# Reading an antibody interface with the MIB/HERC2 domain of MIB2

The target is the MIB/HERC2 domain of the chicken E3 ubiquitin-protein ligase MIB2: MDLDPYASMQVGMRVVRGVDWKWGSQDSGEGNVGTVVEIGRTGSPTTPDKTVVVQWDQGNRTNYRTGFQGAYDLLLYDNA

The starting antibody Fv: VH: EVQLVQSGAEVKKPGSSVKVSCKASGGSFDYDLISWVRQAPGQGLEWMGVIAPDLGATNYAQKFQGRVTITADESTSTAYMELSSLRSEDTAVYYCARSPGFLGSIAFPYWGQGTLVTVSS VL: NFMLTQPHSVSESPGKTVTISCTRSSGSIGIYYVQWYQQRPGSAPTTVIYEGNKRASGVPDRFSGSIDSSSNSASLTISGLKTEDEADYYCQSLDTRTEHFVFGGGTKLTVL

This is the structural model for those sequences.
């Protein structure tokens, strides 16, 4: 049925590594939180549709899949 | 084994165009990033632009906007860089560089052998 | 946009340690990953360090990468220098907003 949980991804959303994560310690370890700072865009070679850029609290800024080629690198972190 | 093989050296007159090819072998040509980087004699590396062949998406360095066109042919696993309105300062070795698949860091582990383009009057 | 500034040249004796710096002109160096490439005369560049501190396949562990926030720079450190390390070294980073791949100006390493 329903919607891709990433259908309304927005800058400022908080995330953790997701089910298809294969980027080692880019987040500095499981459970660490990052912030979405860019939304993927049509026509972008490096950050296409169904990707986002994350700034990790303990780490660097790089791109991740939010459905690109069917892969999900991130989970929404929506608890306080 | 991933290899990038570029077309041979060219000698061009000012005002003409050159089209350099970069054929990828080994590995997948699905979602890849192919950059073109040039190096004038005795100078450093200068990024020209990038293509995601699967998406047909490109981005060019401002210096080359309007003169460079980067394309790809997925059926032959080949990327192309065409530079128009050539000048003597365009004399350089032109490299293609490849980042296979979606990588979280966008690095280029694979480089072609380089193509010398000489622009002489 | 930003620049990555490297010293034009560095030199050191075999067996010693050298550090090549890569200073970012605006914004924090630690925001985006830094890569390092080696280029021997007449050859294409090869990747030695990616994601700031990870060695590419086949690169000896005497090569290491690091970040220094206080000087806003990345560093490539080569210990136990060998004459085969004599080459040009380039740092590189990607600004995801502009999709601009920025290379440093390059550093010529001489092993005396």
């Amino acid at each position: 049925m329903d919607l891709d949980p990433y259908a309304s991804m927005q800058v400022g959303m908080r995330v953790v590594r997701g089910v298809d994560w294969k980027w080692g310690s880019q987040d500095s370890g499981e459970g660490n939180v990052g912030t979405v700072v860019e939304i993927g865009r049509t026509g972008s070679p490096t950050t296409p549709d169904k990707t986002v850029v994350v700034q990790w609290d303990q780490g660097n800024r790089t791109n991740y899949r939010t459905g690109f080629q069917g892969a999900y690198d991130l989970l929404l972190y929506d608890n306080a | 084994e991933v290899q990038l093989v570029q077309s041979g050296a060219e000698v061009k007159k000012p005002g003409s165009s050159v089209k350099v090819s970069c054929k990828a072998s080994g590995g997948s040509f699905d979602y890849d990033l192919i950059s073109w980087v040039r190096q004038a004699p005795g100078q450093g590396l200068e990024w020209m632009g990038v293509i995601a062949p699967d998406l047909g998406a490109t981005n060019y360095a401002q210096k080359f906007q309007g003169r460079v066109t980067i394309t790809a042919d997925e059926s032959t696993s080949t990327a192309y860089m065409e530079l128009s309105s050539l000048r003597s300062e365009d004399t350089a070795v032109y490299y293609c560089a490849r980042s296979p698949g979606f990588l979280g860091s966008i690095a280029f582990p694979y480089w072609g052998q380089g193509t010398l383009v000489t622009v002489s009057s | 946009n930003f620049m990555l500034t490297q010293p034009h040249s560095v030199s050191e004796s075999p067996g010693k340690t050298v550090t090549i710096s890569c200073t970012r002109s605006s914004g924090s160096i630690g925001i985006y990953y830094v890569q390092w490439y080696q280029q021997r005369p007449g050859s294409a560049p090869t990747t030695v360090i990616y994601e700031g501190n990870k060695r590419a396949s086949g690169v000896p562990d005497r090569f290491s990468g690091s970040i220094d926030s206080s000087s806003n720079s990345a560093s490539l450190t080569i210990s136990g220098l060998k004459t085969e390390d004599e080459a040009d070294y380039y740092c590189q980073s990607l600004d995801t907003r502009t999709e601009h791949f920025v290379f440093g100006g390059g550093t010529k390493l001489t092993v005396l």

The site includes a target loop around P45 and T46, a strand running from N60 to R65, and nearby W23, Q26 and F68. Numbering is sequential along each chain, and residues with no heavy-chain or light-chain label are the target's. The baseline is the best design so far. All structures and effects of edits come from computer prediction, and none is measured.

## The rim of the site

Q: Heavy-chain Y31 touches F68 and hydrogen-bonds to the P45 backbone, heavy-chain I106 has no stable contact, and light-chain R97 grazes E38 and R41. After heavy-chain Y31->D + heavy-chain I106->F + light-chain R97->S, does the antibody bind more or less avidly?

A: Far less avidly, the prediction suggests. The aspartate is out of contact, the phenylalanine meets T46, and the serine backbone bonds to E38 and R41. The pose shifts and light-chain backbone bonds to N60 and R61 disappear, which may outweigh those gains.

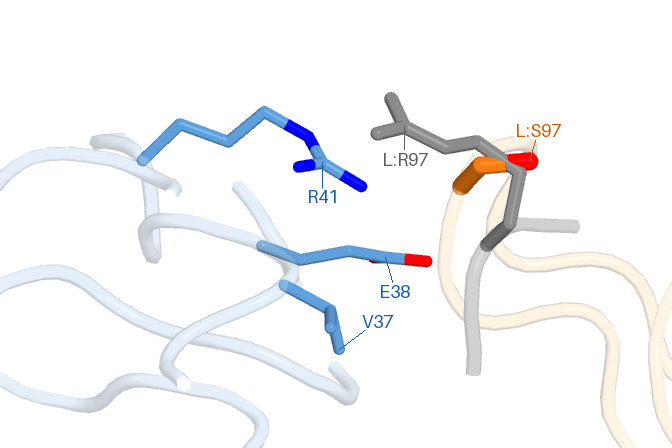
Light-chain R97->S beside V37, E38 and R41, with the old side chain gray, the new one orange and target residues blue. Only one of the repeated predictions is pictured each time, with dashes for its possible hydrogen bonds; some don't hold up in repeat predictions, and the text doesn't count them.

Q: Light-chain I31 and light-chain Y32 lie against R61, and light-chain Y33 against Q26 and N60. With heavy-chain Y31->G + light-chain I31->T + light-chain Y32->D + light-chain Y33->F, how would the antibody fare?

A: It is predicted to do worse than the baseline. The edited light-chain positions keep their partners, and the aspartate adds a salt bridge to R61. Glycine, however, gives up the tyrosine's contacts with P45 and F68, and light-chain T96 loses its bond to E38. Either loss could contribute.

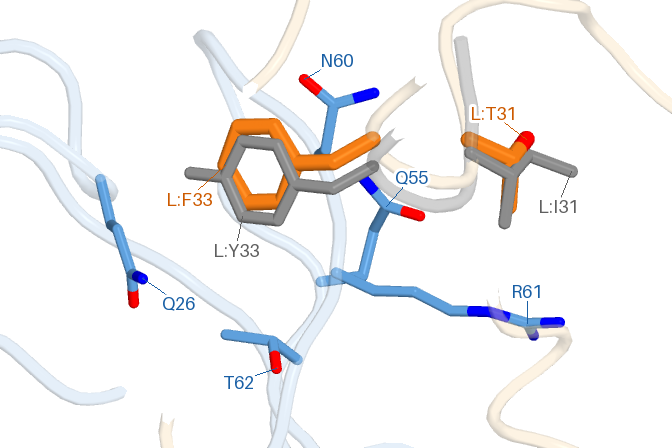
Light-chain Y33->F + light-chain I31->T beside Q26, Q55, N60, R61 and T62.

Q: Heavy-chain V50 touches P45, the light-chain G30 backbone bonds to N60, and light-chain K54 has no regular partner. What is heavy-chain V50->F + light-chain G30->N + light-chain K54->D likely to do to binding?

A: It is expected to diminish it greatly. The antibody cannot be placed reliably on the target, so contacts offer no explanation.

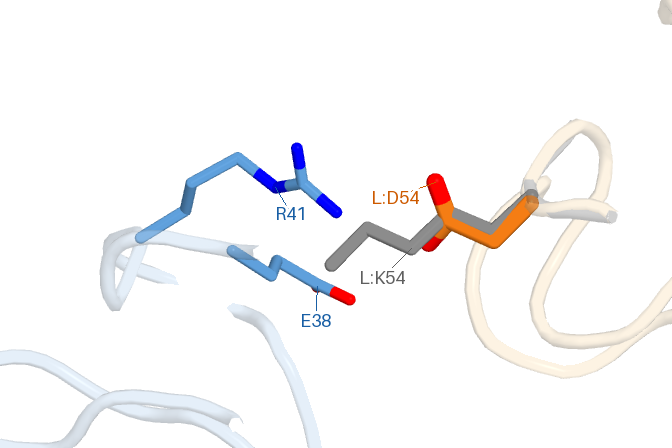
Light-chain K54->D with E38 and R41, the old binder overlaid on the new pose.

## The central strand and the P45 loop

Q: In CDR-H3, heavy-chain F102 contacts W23, T51, N63, Y64, R65 and F68, while heavy-chain L103 grazes N63. Light-chain Y33 meets Q26 and N60. After heavy-chain F102->V + heavy-chain L103->S + light-chain Y33->F, is binding more or less avid?

A: Apparently neither; predicted binding looks unchanged, and the baseline stays. Valine keeps all the old ring's partners except W23. Serine picks up W23 and bonds to Q26 and N63, while the light-chain phenylalanine adds T62. These gains may compensate for the smaller valine.

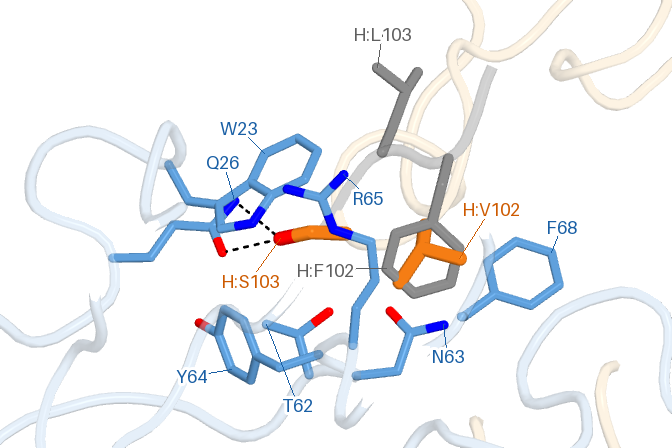
Heavy-chain F102->V + heavy-chain L103->S among W23, Q26, N63, Y64, R65 and F68.

Q: Heavy-chain A57 rests on G43 and P45, which heavy-chain T58 only brushes. Light-chain I31 holds R61, and light-chain T96 bonds to E38. How would heavy-chain A57->N + heavy-chain T58->Q + light-chain I31->H + light-chain T96->I fare?

A: It is modelled as on par with the baseline and is not kept. Asparagine adds a bond to the S44 backbone, histidine preserves the R61 contacts, and isoleucine trades E38 for a backbone bond to T46. Gains and losses plausibly cancel.

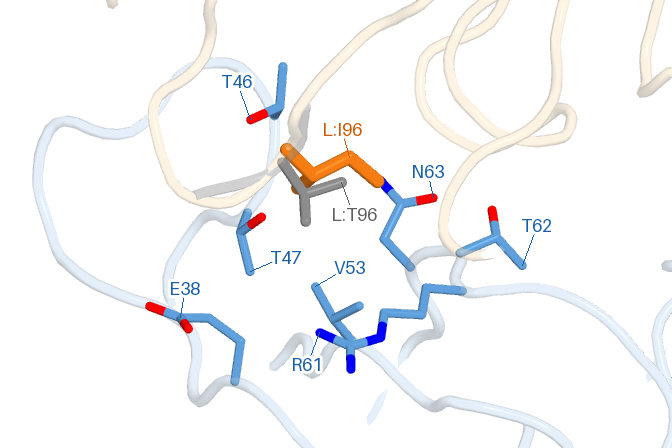
Light-chain T96->I near E38, T46, V53 and R61.

Q: Heavy-chain Y31 meets P45 and F68, and heavy-chain G101 has no lasting contact. Light-chain I31 touches R61, and light-chain Y33 touches Q26 and N60. What is heavy-chain Y31->D + heavy-chain G101->L + light-chain I31->T + light-chain Y33->F likely to do?

A: It enhances predicted binding slightly, and this candidate becomes the baseline. Aspartate bonds to Q69, leucine covers F68, threonine keeps R61, and phenylalanine adds T62. Leucine may replace the hydrophobic contact lost with the heavy-chain tyrosine, though its effect is not isolated.

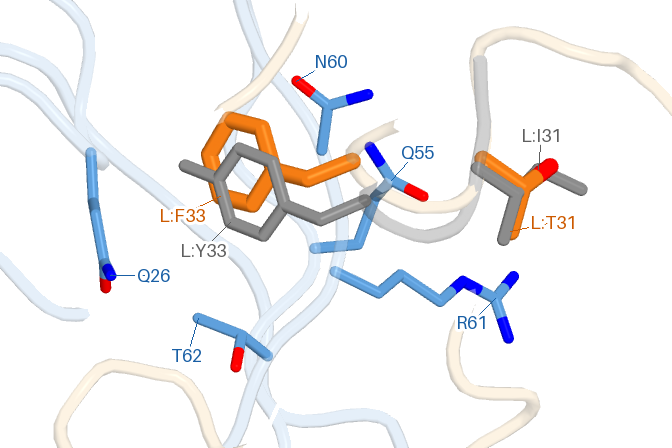
Light-chain I31->T + light-chain Y33->F beside Q26, Q55, N60, R61 and T62.

Q: The backbones of light-chain G30 and light-chain R97 now bond to N60 and E38 respectively, while light-chain L94 has no firm contact. After light-chain G30->R + light-chain L94->F + light-chain R97->S, is binding more or less avid?

A: More avid, by prediction, and all three edits carry forward. Both backbone bonds survive, and phenylalanine reaches T46. A ring can pack well against threonine's methyl group, which may explain part of the gain.

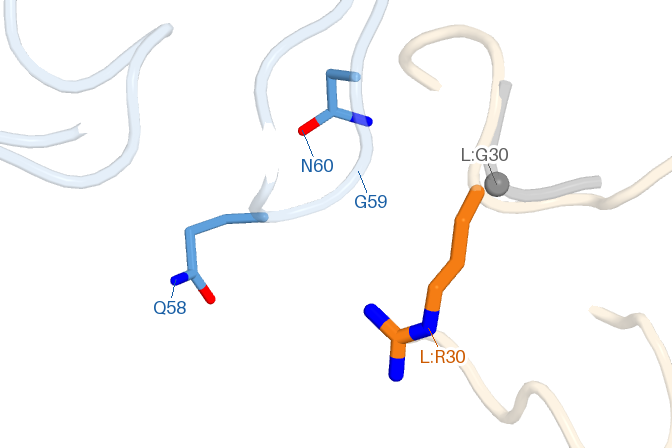
Light-chain G30->R beside Q58, G59 and N60.

Q: Heavy-chain A52 touches P45, heavy-chain L103 now touches W23, and heavy-chain I106 touches T62. Were the antibody to carry heavy-chain A52->L + heavy-chain L103->G + heavy-chain I106->F, how would it fare?

A: It is predicted to do better, and becomes the baseline. Leucine offers P45 more nonpolar surface, glycine largely releases W23, and phenylalanine lies on T46 and N63. Heavy-chain L101 also gains T46 and a backbone bond to N63, suggesting that CDR-H3 settles more closely. Every edit of the first candidate is now in the baseline, so their effect evidently depends on the surrounding sequence.

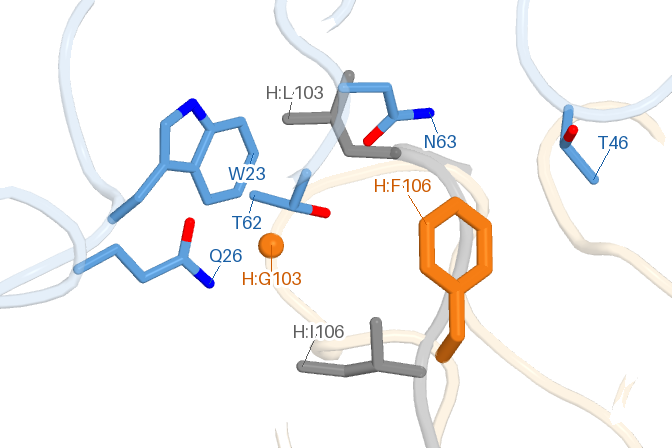
Heavy-chain L103->G + heavy-chain I106->F with W23, Q26, T46, T62 and N63, the old binder overlaid on the new pose.

## The flanks at R61 and G43

Q: Heavy-chain A57 sits on G43 and P45, while light-chain T31 and light-chain Y32 sit on R61. What is heavy-chain A57->Q + light-chain T31->W + light-chain Y32->I likely to do?

A: It sharply diminishes computed binding. Glutamine adds S44 and tryptophan adds Q55, but isoleucine does not pack against R61. Heavy-chain V50 also loses P45, and heavy-chain L101 loses F68. The new edge contacts seem a poor exchange for that packing.

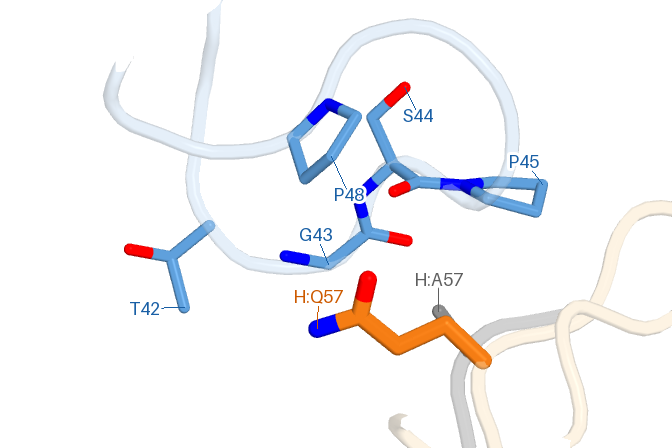
Heavy-chain A57->Q beside G43, S44, P45 and P48.

Q: Heavy-chain D54 grazes F68 and Q69, and heavy-chain L101 covers T46 and F68. Light-chain Y32 lies on R61, and light-chain E51 bonds to Q26. After heavy-chain D54->Y + heavy-chain L101->T + light-chain Y32->Q + light-chain E51->S, is binding more or less avid?

A: Much less avid, as modelled. The new tyrosine reaches F68 and Q69, but threonine retains only a backbone bond to N63. Glutamine bonds to the R61 backbone instead of packing there, and serine loses Q26. The cost is probably shared.

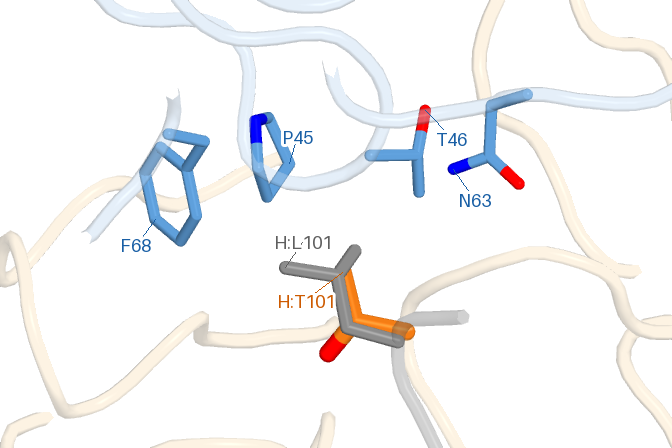
Heavy-chain L101->T beside P45, T46, N63 and F68.

Q: Heavy-chain A57 and, faintly, heavy-chain T58 meet G43 and P45. Light-chain R30 bonds to N60, and light-chain Y32 touches R61. How would heavy-chain A57->H + heavy-chain T58->V + light-chain R30->N + light-chain Y32->Q fare?

A: It is expected to fall far below the baseline. Histidine bonds to the S44 backbone and asparagine keeps N60, but glutamine hardly reaches R61, and heavy-chain L101 loses F68. The previous two candidates lose the same packing, suggesting that one or both contacts matter.

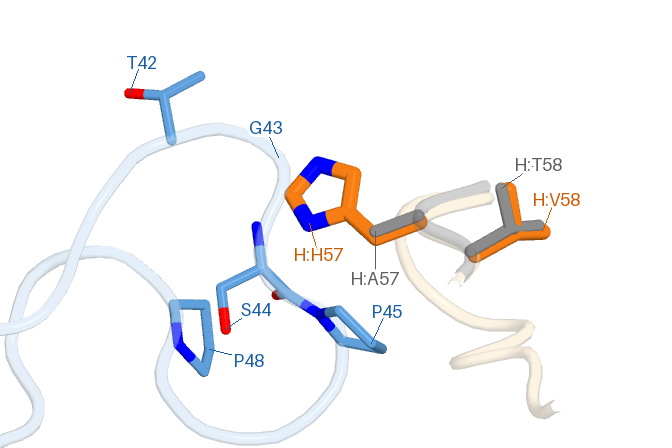
Heavy-chain A57->H + heavy-chain T58->V beside G43, S44, P45 and P48.

## The Y64 patch and the E38 edge

Q: Heavy-chain F102 spans the patch around Y64, light-chain T31 holds R61, and light-chain T96 bonds to E38 and touches V53. What is heavy-chain F102->H + light-chain T31->Q + light-chain T96->K likely to do?

A: It is predicted to diminish binding greatly. Histidine keeps W23, R65 and F68 but loses T51, N63 and Y64, perhaps because a smaller, more polar ring fits poorly. Glutamine stops packing against R61. Lysine bonds to the V37 backbone and touches E38 without forming a salt bridge.

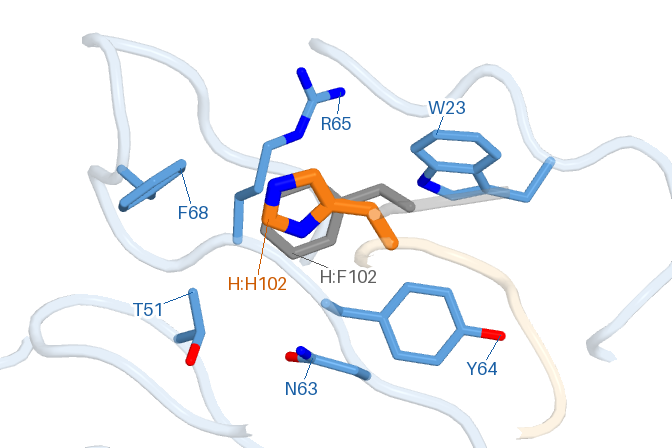
Heavy-chain F102->H among W23, T51, N63, Y64, R65 and F68.

Q: Heavy-chain F102 and light-chain T96 start with those same contacts, heavy-chain T58 skims G43 and P45, and light-chain F33 covers Q26, N60 and T62. After heavy-chain T58->M + heavy-chain F102->L + light-chain F33->Q + light-chain T96->W, is binding more or less avid?

A: Less avid, the prediction suggests. Leucine also loses T51, N63 and Y64, so hydrophobicity alone seems insufficient. Glutamine trades its predecessor's packing for a bond to the R61 backbone. Tryptophan spreads over V53, R61 and T62, possibly displacing CDR-L1, whose own backbone bonds to N60 and R61 vanish.

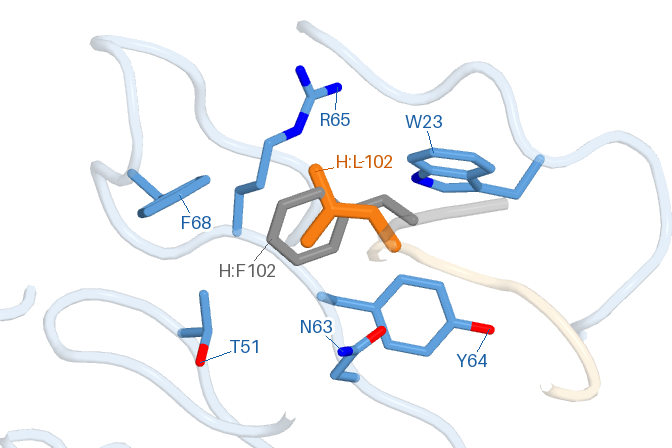
Heavy-chain F102->L among W23, T51, N63, Y64, R65 and F68.

Q: Heavy-chain L52 touches P45, light-chain Y32 touches R61, and light-chain T96 meets E38 and V53. How would heavy-chain L52->N + light-chain Y32->D + light-chain T96->S fare?

A: It is computed to be about level with the baseline, which stays. Asparagine keeps P45 and bonds to its backbone. Aspartate lies against R61 with a salt bridge, and serine switches its hydrogen bond from E38 to R61. These polar gains may offset heavy-chain L33 leaving P45 and T46.

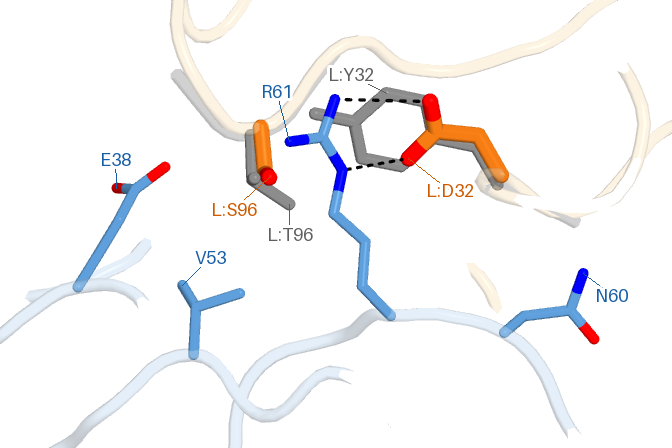
Light-chain T96->S + light-chain Y32->D beside E38, V53, N60 and R61.

## From T46 across to Q26

Q: Heavy-chain L52 rests on P45, heavy-chain F106 on T46 and N63, and light-chain T96 meets E38 and V53. What is heavy-chain L52->F + heavy-chain F106->T + light-chain T96->M likely to do?

A: It diminishes modelled binding. The new phenylalanine adds F68, but threonine loses touch with the target, and methionine keeps V53 without bonding to E38. Lost packing and the lost hydrogen bond are both plausible causes.

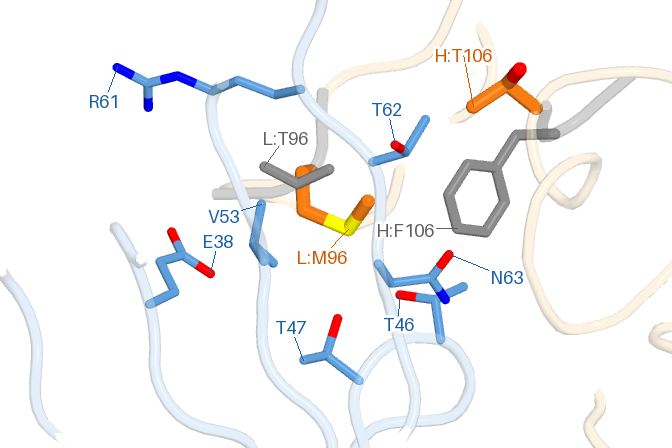
Light-chain T96->M + heavy-chain F106->T near E38, T46, V53 and N63.

Q: Light-chain R30 and light-chain T31 bond through their backbones to N60 and R61 respectively, and light-chain E51 bonds to Q26. After light-chain R30->S + light-chain T31->H + light-chain E51->Q, is binding more or less avid?

A: Apparently neither; predicted binding is about the same, and the edits are not kept. Both backbone bonds persist, which probably explains the tolerance for new side chains. Glutamine only grazes Q26, so that hydrogen bond seems dispensable here.

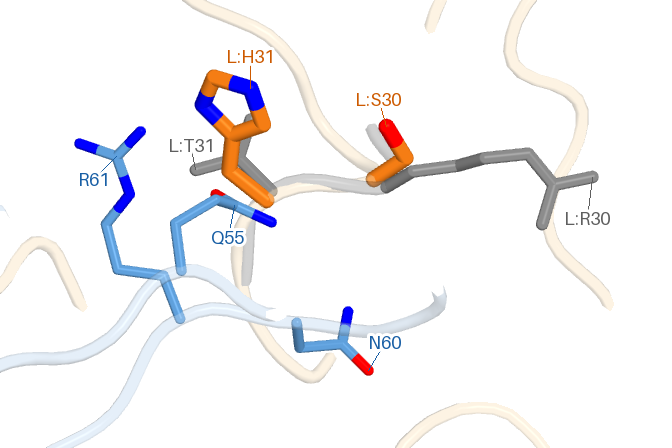
Light-chain T31->H + light-chain R30->S beside Q55, N60 and R61.

Q: Heavy-chain F102 spans the Y64 patch, heavy-chain F106 covers T46 and N63, and light-chain F33 covers Q26, N60 and T62. How would heavy-chain F102->V + heavy-chain F106->H + light-chain F33->Y fare?

A: It is predicted to do worse than the baseline. Valine shifts toward T46 and P48, leaving W23, Y64, R65 and F68. Histidine swaps packing for bonds to T62 and N63, and tyrosine adds a bond to the Q26 backbone. In the fourth candidate valine keeps most of the patch and is tolerated, so coverage may matter more than residue identity.

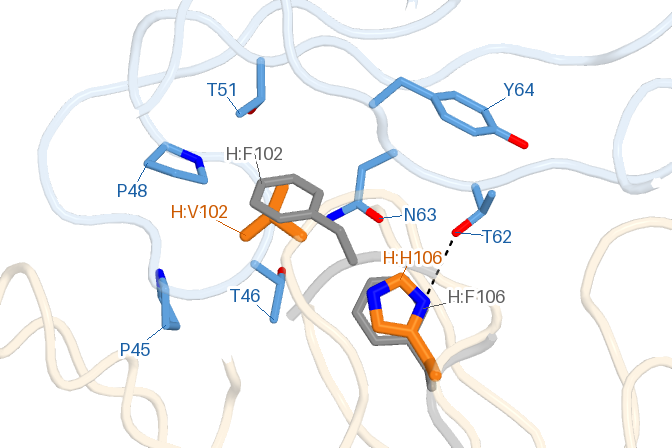
Heavy-chain F102->V + heavy-chain F106->H among T46, P48, T51, T62, N63 and Y64.

## The whole interface

The eighth candidate is the best overall, with predicted binding far better than the start: VH: EVQLVQSGAEVKKPGSSVKVSCKASGGSFDDDLISWVRQAPGQGLEWMGVILPDLGATNYAQKFQGRVTITADESTSTAYMELSSLRSEDTAVYYCARSPLFGGSFAFPYWGQGTLVTVSS VL: NFMLTQPHSVSESPGKTVTISCTRSSGSIRTYFVQWYQQRPGSAPTTVIYEGNKRASGVPDRFSGSIDSSSNSASLTISGLKTEDEADYYCQSFDTSTEHFVFGGGTKLTVL

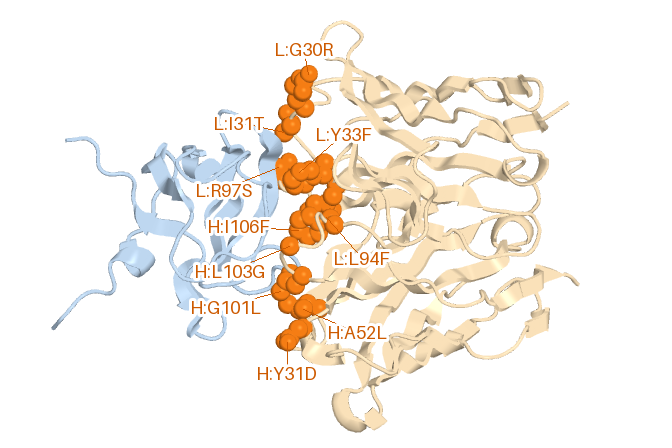
The final complex, with the target pale blue, the binder pale orange and side chains that differ from the start as orange spheres.

The predictions favor broad nonpolar packing from CDR-H3: heavy-chain L101 on T46 and F68, heavy-chain F102 across the Y64 patch, and heavy-chain F106 on T46 and N63. Heavy-chain L33, heavy-chain V50 and heavy-chain L52 surround P45, and light-chain F94 adds a ring against T46. Since edits come in groups, these individual roles remain inferences.

Along the strand, the predictions favor keeping the backbone bonds from light-chain positions 30 and 31 to N60 and R61, which various side chains allow. Light-chain position 32 does best with a side chain that lies against R61, either tyrosine or, in one combination, aspartate. Light-chain position 33 suits an aromatic ring, and light-chain position 96 a small hydroxyl side chain. Light-chain E99, never varied, supplies a salt bridge to R41 and hydrogen bonds to S44 and T46.

The predictions disfavor combinations that uncover the Y64 patch, shrink heavy-chain L101 or heavy-chain F106, or pull CDR-L1 away from R61, even when they add contacts at the rim.